# Nanobody recognition of a Paenibacillus PqqD family protein

The nanobody covered a largely helical surface of its target, a PqqD family protein from Paenibacillus, extending onto neighbouring strands and loops. All structures and binding effects described here were predicted by computation, and none was measured.

Target sequence: MKIARSEETATTSLSEECIVLDINNGEYFGLEGALMELWLELETGTREFDQILSKWKSEFDQSEAELTDILQNAIQELWAKNLVKVDAS

Starting binder: EVQLVESGGGLVQPGRSLTLSCAASGFVDGINAMGWYRQAPGKQRELVAAIYREDAYYADSVKGRFTISRDNAKNSIYLQMNSLRPEDTALYYCAAFVMSVSVLYWGQGTQVTVSS

Computed backbone of the complex, before any changes:
């Protein structure tokens, strides 16, 4: 699975959150926690699900099963907001 | 292994209403997000509305006219389309994010035609 930011967005980073503007809709989103972490992983381009998960396993104490669930839910939420695009790998 | 079946499309006059339905069947475990896309002739497929748990999101072009709703017990979503315009004419696709395989599934589409 490949995940990328939607093209028409602008990001402002704060200490505990990212503020993301959807330029086409003029809507702002406050992303915290796992949503912020996923958003930041996509800053430099398209990422594979397994690449993100592997990095999170090295950075966080949670089990692989917990991180997998967290990452899957974060992807779905950003997809529903039209902030990310998802392709089959 | 997931099937999405859309229904409710048709020919309607401008200003009228239509309700689309989409039912997910097969291996539906872990579907948390569903949505509606549309594709007009010669255009790219665009997101119209999506729902994640209880939060709904809309394209600006349909905001205030379209309402997405969900019946989690039936793994179904609905799109209430009010004040239809000729520019709403498109093939409407249901989409579902299936967590267990991390894949976005699509239905076959249902045609909506708004013409006088």
């Amino acid at each position: 699975m490949k995940i990328a930011r939607s093209e028409e967005t602008a990001t402002t980073s704060l200490s505990e959150e990212c503020i993301v503007l959807d330029i086409n809709n003029g809507e702002y989103f406050g992303l915290e926690g796992a949503l912020m972490e996923l958003w930041l992983e996509l800053e430099t381009g398209t990422r594979e699900f397994d690449q993100i998960l592997s990095k999170w396993k090295s950075e966080f104490d949670q089990s692989e099963a917990e991180l997998t669930d967290i990452l899957q839910n974060a992807i779905q939420e950003l997809w529903a907001k039209n902030l990310v695009k998802v392709d089959a790998s | 292994e997931v099937q999405l079946v859309e229904s409710g499309g048709g020919l309607v006059q401008p200003g009228r209403s239509l309700t689309l339905s989409c039912a997910a069947s097969g291996f539906v475990d872990g579907i948390n997000a569903m949505g509606w896309y549309r594709q007009a002739p010669g255009k790219q497929r665009e997101l119209v509305a999506a729902i994640y748990r209880e939060d709904a999101y809309y394209a600006d072009s349909v905001k205030g006219r379209f309402t997405i709703s969900r019946d989690n017990a039936k793994n179904s979503i609905y799109l209430q389309m009010n004040s239809l315009r000729p520019e709403d004419t498109a093939l409407y696709y249901c989409a579902a994010f299936v967590m267990s395989v991390s894949v976005l599934y699509w239905g076959q589409g249902t045609q909506v035609t708004v013409s006088s």

Numbering is sequential along each chain, without an antibody scheme. Mutated positions belong to the binder, and residues written like W79 belong to the target unless stated otherwise. Each candidate was made from and compared with the reference, the best design so far, initially the starting binder.

## Candidate 1

The mutations were G to L at position 35, Y to M at 52 and F to D at 97. The glycine had grazed W79, the tyrosine had rested against Q76 and E77, and the phenylalanine against M1, I75, Q76 and V86. The change was predicted to hurt binding. No reliable complex emerged, perhaps partly because aspartate brought charge to a mostly nonpolar patch.

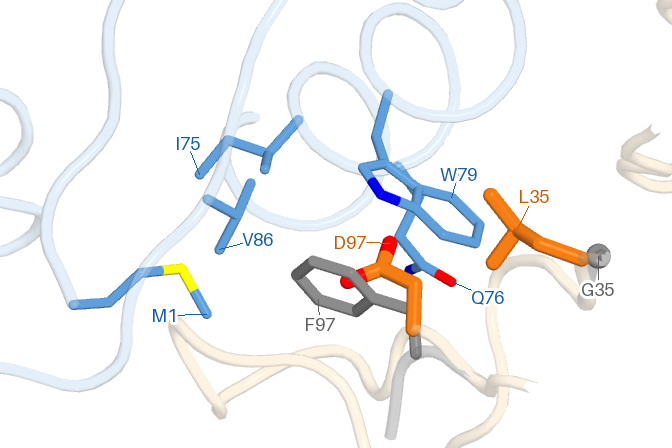
F97D and G35L overlaid on the reference pose near target I75, W79 and V86, with old side chains gray, new ones orange and target residues blue. The close-ups each come from a single predicted structure, whose polar contacts are dashed; some don't hold up in repeat predictions, and the text doesn't count them.

## Candidate 2

This candidate changed A to M at position 33, A to L at 50, Y to L at 52 and L to T at 104. The original residues had together covered Q76, E77, W79 and A80. Carrying these mutations, the binder was expected to be weaker than the reference. Its placement was uncertain; enlarging the alanines may have crowded the target helix.

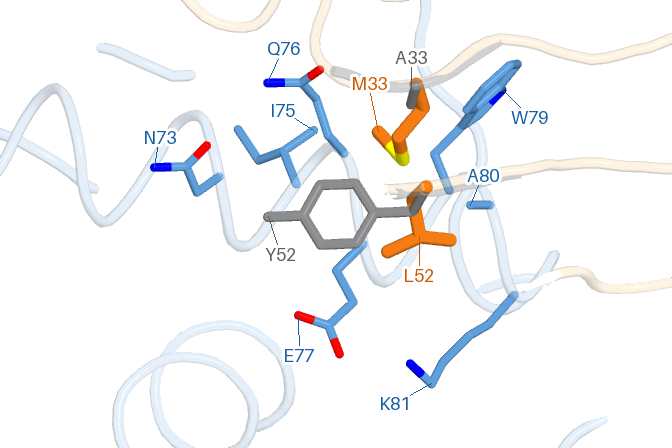
Y52L and A33M overlaid on the reference pose beside target Q76, E77 and W79.

## Candidate 3

R to L at position 53 accompanied A to F at 95, M to L at 99 and S to Y at 102. The arginine had brushed N73, the alanine had met W79, and the methionine backbone and serine had hydrogen-bonded to Q72. Swapping these in left a weaker predicted binder. No dependable pose was available to explain why.

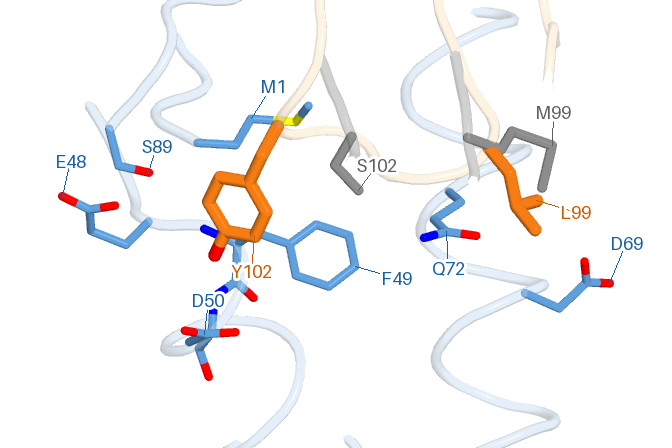
S102Y and M99L overlaid on the reference pose near target M1, F49 and Q72.

## Candidate 4

The mutations were M to W at position 34 in CDR1 and S to Q at 102 in CDR3. The methionine had scarcely reached W79, while the serine had touched M1 and hydrogen-bonded to Q72. The model suggested that the pair greatly enhanced recognition, and this candidate became the reference.

Glutamine lay against both M1 and F49, possibly an advantage of its length, while tryptophan still only grazed W79. The serine's hydrogen bond disappeared, as did those from binder N32 and A33 to the target helix, so the contacts did not readily explain so large a gain.

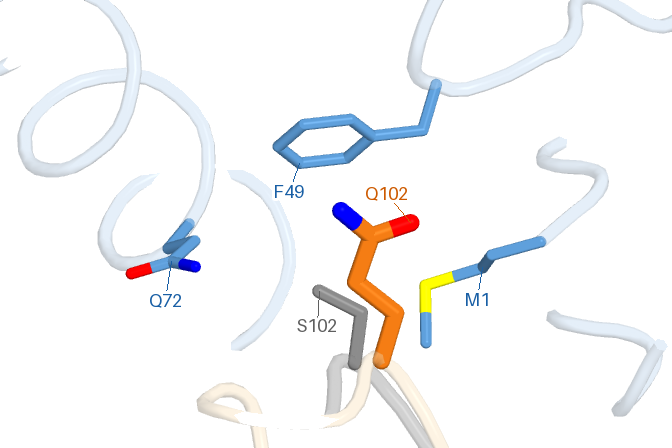
S102Q beside target M1, F49 and Q72.

## Candidate 5

N to Y at position 32 was paired with Y to T at 52. The asparagine had skimmed Q76, and the CDR2 tyrosine had covered Q76 and E77. Following these mutations, the nanobody was predicted to bind far less tightly. It could not be placed reliably; threonine may have been too short to replace the ring.

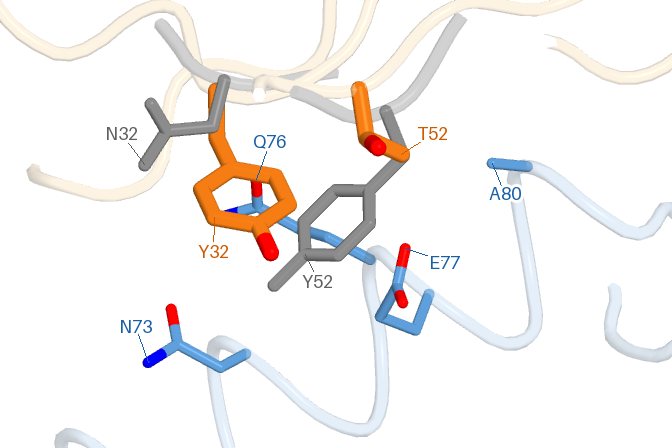
Y52T and N32Y near target N73, Q76 and E77.

## Candidate 6

This candidate changed A to S at position 33, Y to H at 52, M to L at 99 and L to V at 104. The methionine had spanned M1, F49, Q72 and Q76, with a backbone hydrogen bond to Q72; the others had covered Q76, E77 and W79. The change hurt predicted binding severely.

Serine gained a hydrogen bond to Q76, histidine kept the tyrosine's partners, and valine added V86. Leucine 99, however, lost M1, F49 and the backbone bond, which may have outweighed those additions.

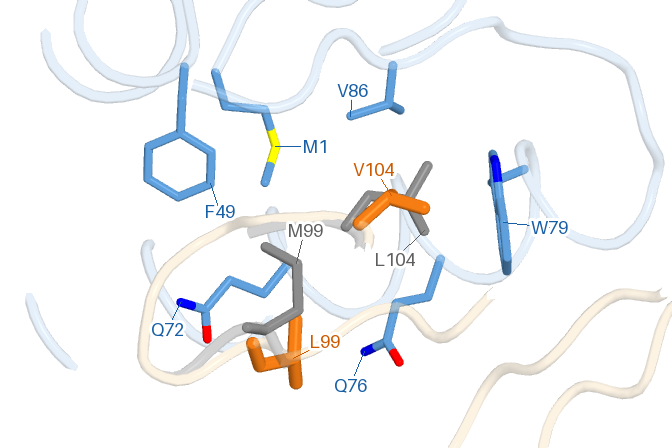
M99L and L104V with target M1, F49, Q72, W79 and V86.

## Candidate 7

The mutations were G to A at position 35, Y to S at 52, F to W at 97 and L to S at 104. The tyrosine had contacted Q76 and E77, and the others had bordered W79. With them, the binder was expected to be much weaker than the reference. No trustworthy pose resulted; the two serines plausibly removed useful packing surface.

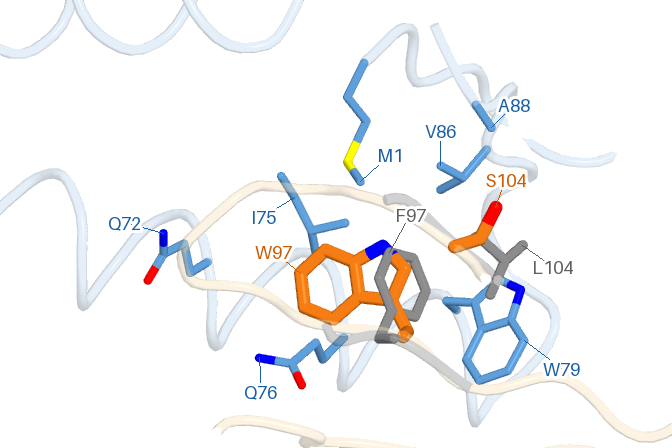
F97W and L104S overlaid on the reference pose around target I75, W79 and V86.

## Candidate 8

N to S at position 32 joined A to Y at 50, R to K at 53 and Y to D at 57. The asparagine and arginine had made marginal contacts, and the alanine had faced A80. The tyrosine had lain against F29, A80 and K81, hydrogen-bonding to the last. The substitutions left a far weaker predicted binder. Its pose was unresolved, with crowding at 50 and loss of the ring at 57 both possible causes.

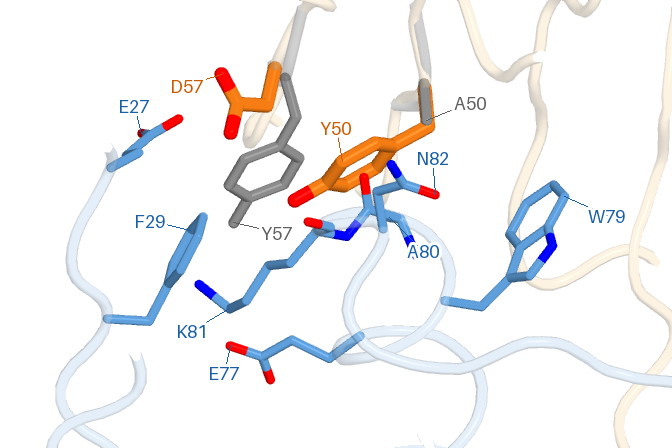
Y57D and A50Y overlaid on the reference pose near target F29, A80 and K81.

## Candidate 9

The mutations were A to T at position 59, F to I at 97 and Q to G at 102. The alanine had grazed N25, the phenylalanine had contacted M1, I75, Q76, W79 and V86, and the glutamine M1 and F49. The model suggested improved recognition, making this the new reference.

Threonine hydrogen-bonded to N25, isoleucine kept only Q76 and W79, and glycine hardly reached M1. Binder M99 also lost its backbone bond to Q72. The new bond or an easier fit for isoleucine may have compensated.

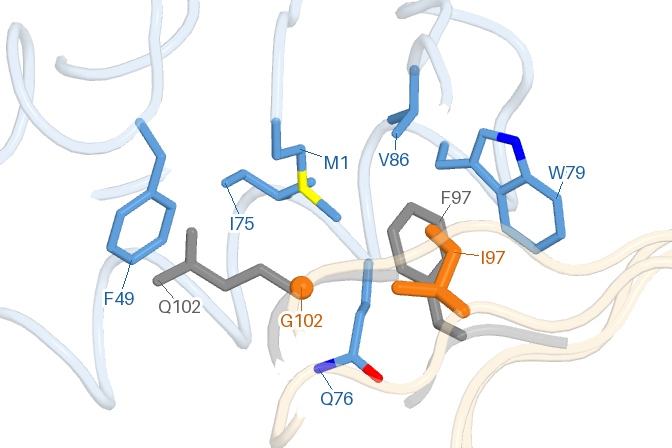
F97I and Q102G with target M1, F49, Q76 and W79.

## Candidate 10

This candidate changed V to T at position 28, T to A at 59, V to E at 101 and G to Q at 102. Neither valine had contacted the target steadily; the threonine had bonded to N25 and the glycine had brushed M1. Following these mutations, tighter binding was predicted, and all were carried forward.

Glutamine regained M1 and F49 and hydrogen-bonded to the M1 backbone, a possible source of the gain. Alanine gave up the N25 bond, suggesting it was dispensable, and positions 28 and 101 still lacked steady contacts.

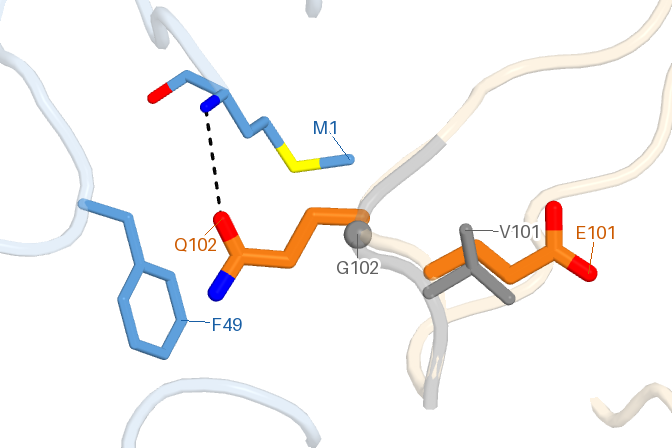
G102Q and V101E shown with target M1 and F49.

## Candidate 11

The mutations were W to M at position 34, Y to N at 57, M to L at 99 and Q to L at 102. The tryptophan had grazed W79, the tyrosine had covered F29, A80 and K81, and both CDR3 residues had met M1 and F49. The change was predicted to hurt binding greatly.

Asparagine bonded to the A80 backbone but lost F29 and the K81 bond. Leucine 99 lost M1 and F49, leucine 102 the M1 bond, and binder R53 its bond to N73. New hydrogen bonds to Q72, N73 and Q76 apparently could not compensate.

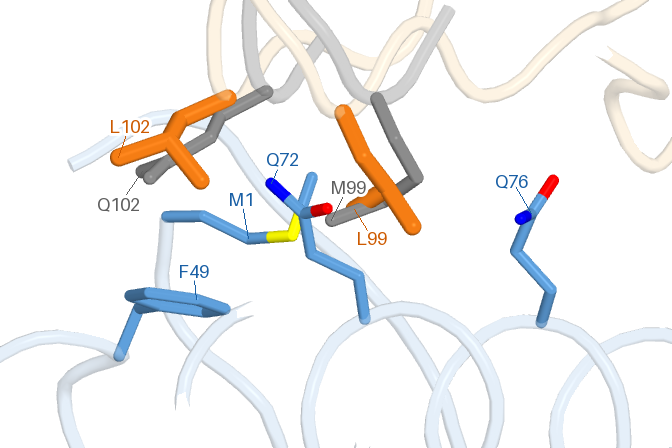
M99L and Q102L beside target M1, F49, Q72 and Q76.

## Candidate 12

Here I to L at position 97 accompanied Y to N at 57, M to L at 99 and Q to L at 102. The isoleucine had touched Q76 and W79; the others had the contacts just described. So altered, the binder was expected to be far weaker than the reference.

Leucine 97 added M1 and V86, and leucine 99 gained I75 and a backbone bond to Q72 but lost F49. Asparagine retained only packing against K81, and the bonds to M1 and N73 vanished. Losing the tyrosine was again a plausible cost.

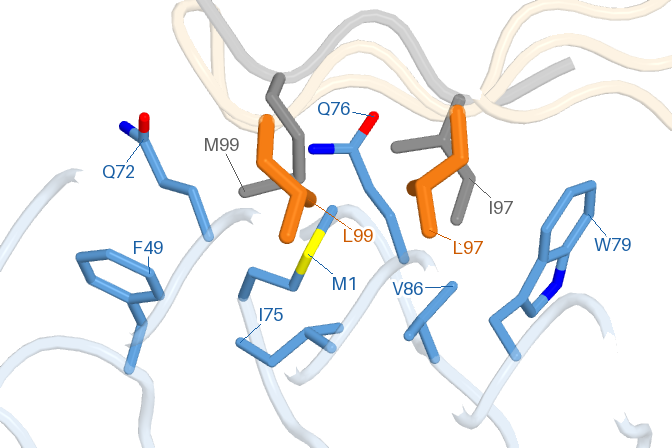
M99L and I97L among target M1, F49, I75, W79 and V86.

## Candidate 13

A to Y at position 50 was paired with L to F at 104. The alanine had faced A80, and the leucine W79 and V86. Introducing both rings left a much weaker binder in the model. No credible pose was found, perhaps because one or both sites lacked room.

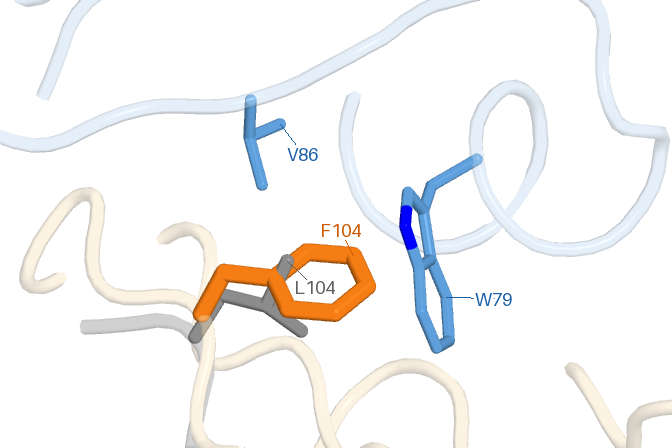
L104F overlaid on the reference pose beside target W79 and V86.

## Candidate 14

The mutations were A to H at position 33, Y to H at 52, M to Q at 99 and Q to V at 102. The first pair had covered Q76, E77 and W79, and the second had shared M1 and F49. The model suggested that they strongly hindered recognition. Without a reliable complex, the cause remained unclear.

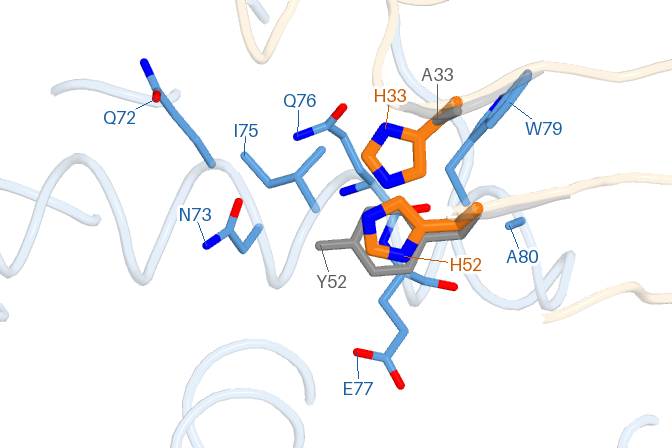
A33H and Y52H overlaid on the reference pose near target Q76, E77 and W79.

## Candidate 15

This candidate changed I to L at position 97 and Q to G at 102. The isoleucine had met Q76 and W79, and the glutamine M1 and F49. Afterwards, the nanobody was predicted to bind about as tightly as the reference, which was retained. Glycine only skimmed M1, but leucine added V86 and binder M99 reached I75, possibly offsetting that loss.

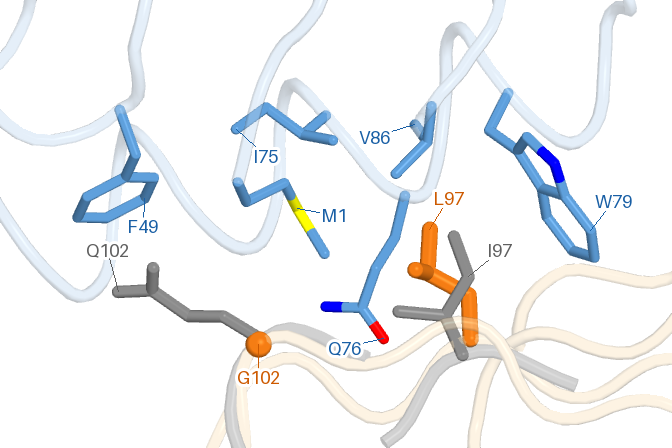
I97L and Q102G with target M1, F49, I75, W79 and V86.

## Candidate 16

The mutations were G to F at position 35, M to I at 99 and Q to D at 102. The glycine had bordered W79, and the others had both contacted M1 and F49. The change sharply reduced predicted binding. The pose was uncertain; bulk beside W79 or charge beside F49 may have interfered.

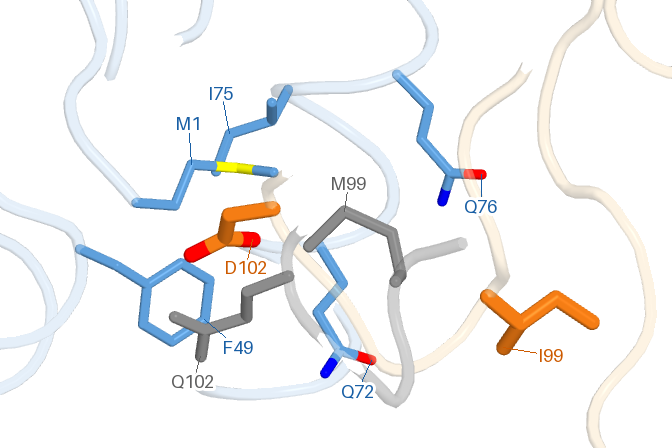
M99I and Q102D overlaid on the reference pose near target M1, F49 and Q72.

## What the predictions favored

Candidate 10 was best overall, with a confidently modelled interface and far better predicted binding than the start. It carried V to T at position 28, M to W at 34, F to I at 97, V to E at 101 and S to Q at 102.

Final binder: EVQLVESGGGLVQPGRSLTLSCAASGFTDGINAWGWYRQAPGKQRELVAAIYREDAYYADSVKGRFTISRDNAKNSIYLQMNSLRPEDTALYYCAAIVMSEQVLYWGQGTQVTVSS

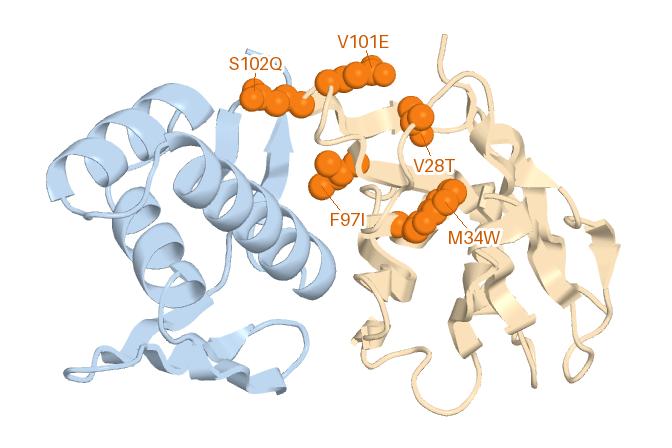
The final complex, with the target pale blue, the binder pale orange and side chains differing from the start as orange spheres.

Because mutations always came in groups, preferences at single positions remained inferences. The predictions favored binder tyrosines at 52, over Q76 and E77, and at 57, against F29, A80 and K81, together with a flexible methionine at 99 spanning M1, F49, Q72 and Q76. Around W79 they favored aliphatic side chains: isoleucine or perhaps leucine at 97, and leucine at 104. Tryptophan 34 and glutamine 102 together brought the largest gain, although glycine was tolerated at 102 alongside other mutations.

Binder Y37 and L47 supplied framework packing. Polar support came from binder R53 bonding to target N73, the backbone at 58 and 60 bonding to target N25, and a salt bridge from binder K63 to target E27.

The predictions disfavored combinations that enlarged the small residues at 33, 35, 50 or 95, placed aspartate at 57, 97 or 102, or replaced binder Y52, Y57, M99 or L104.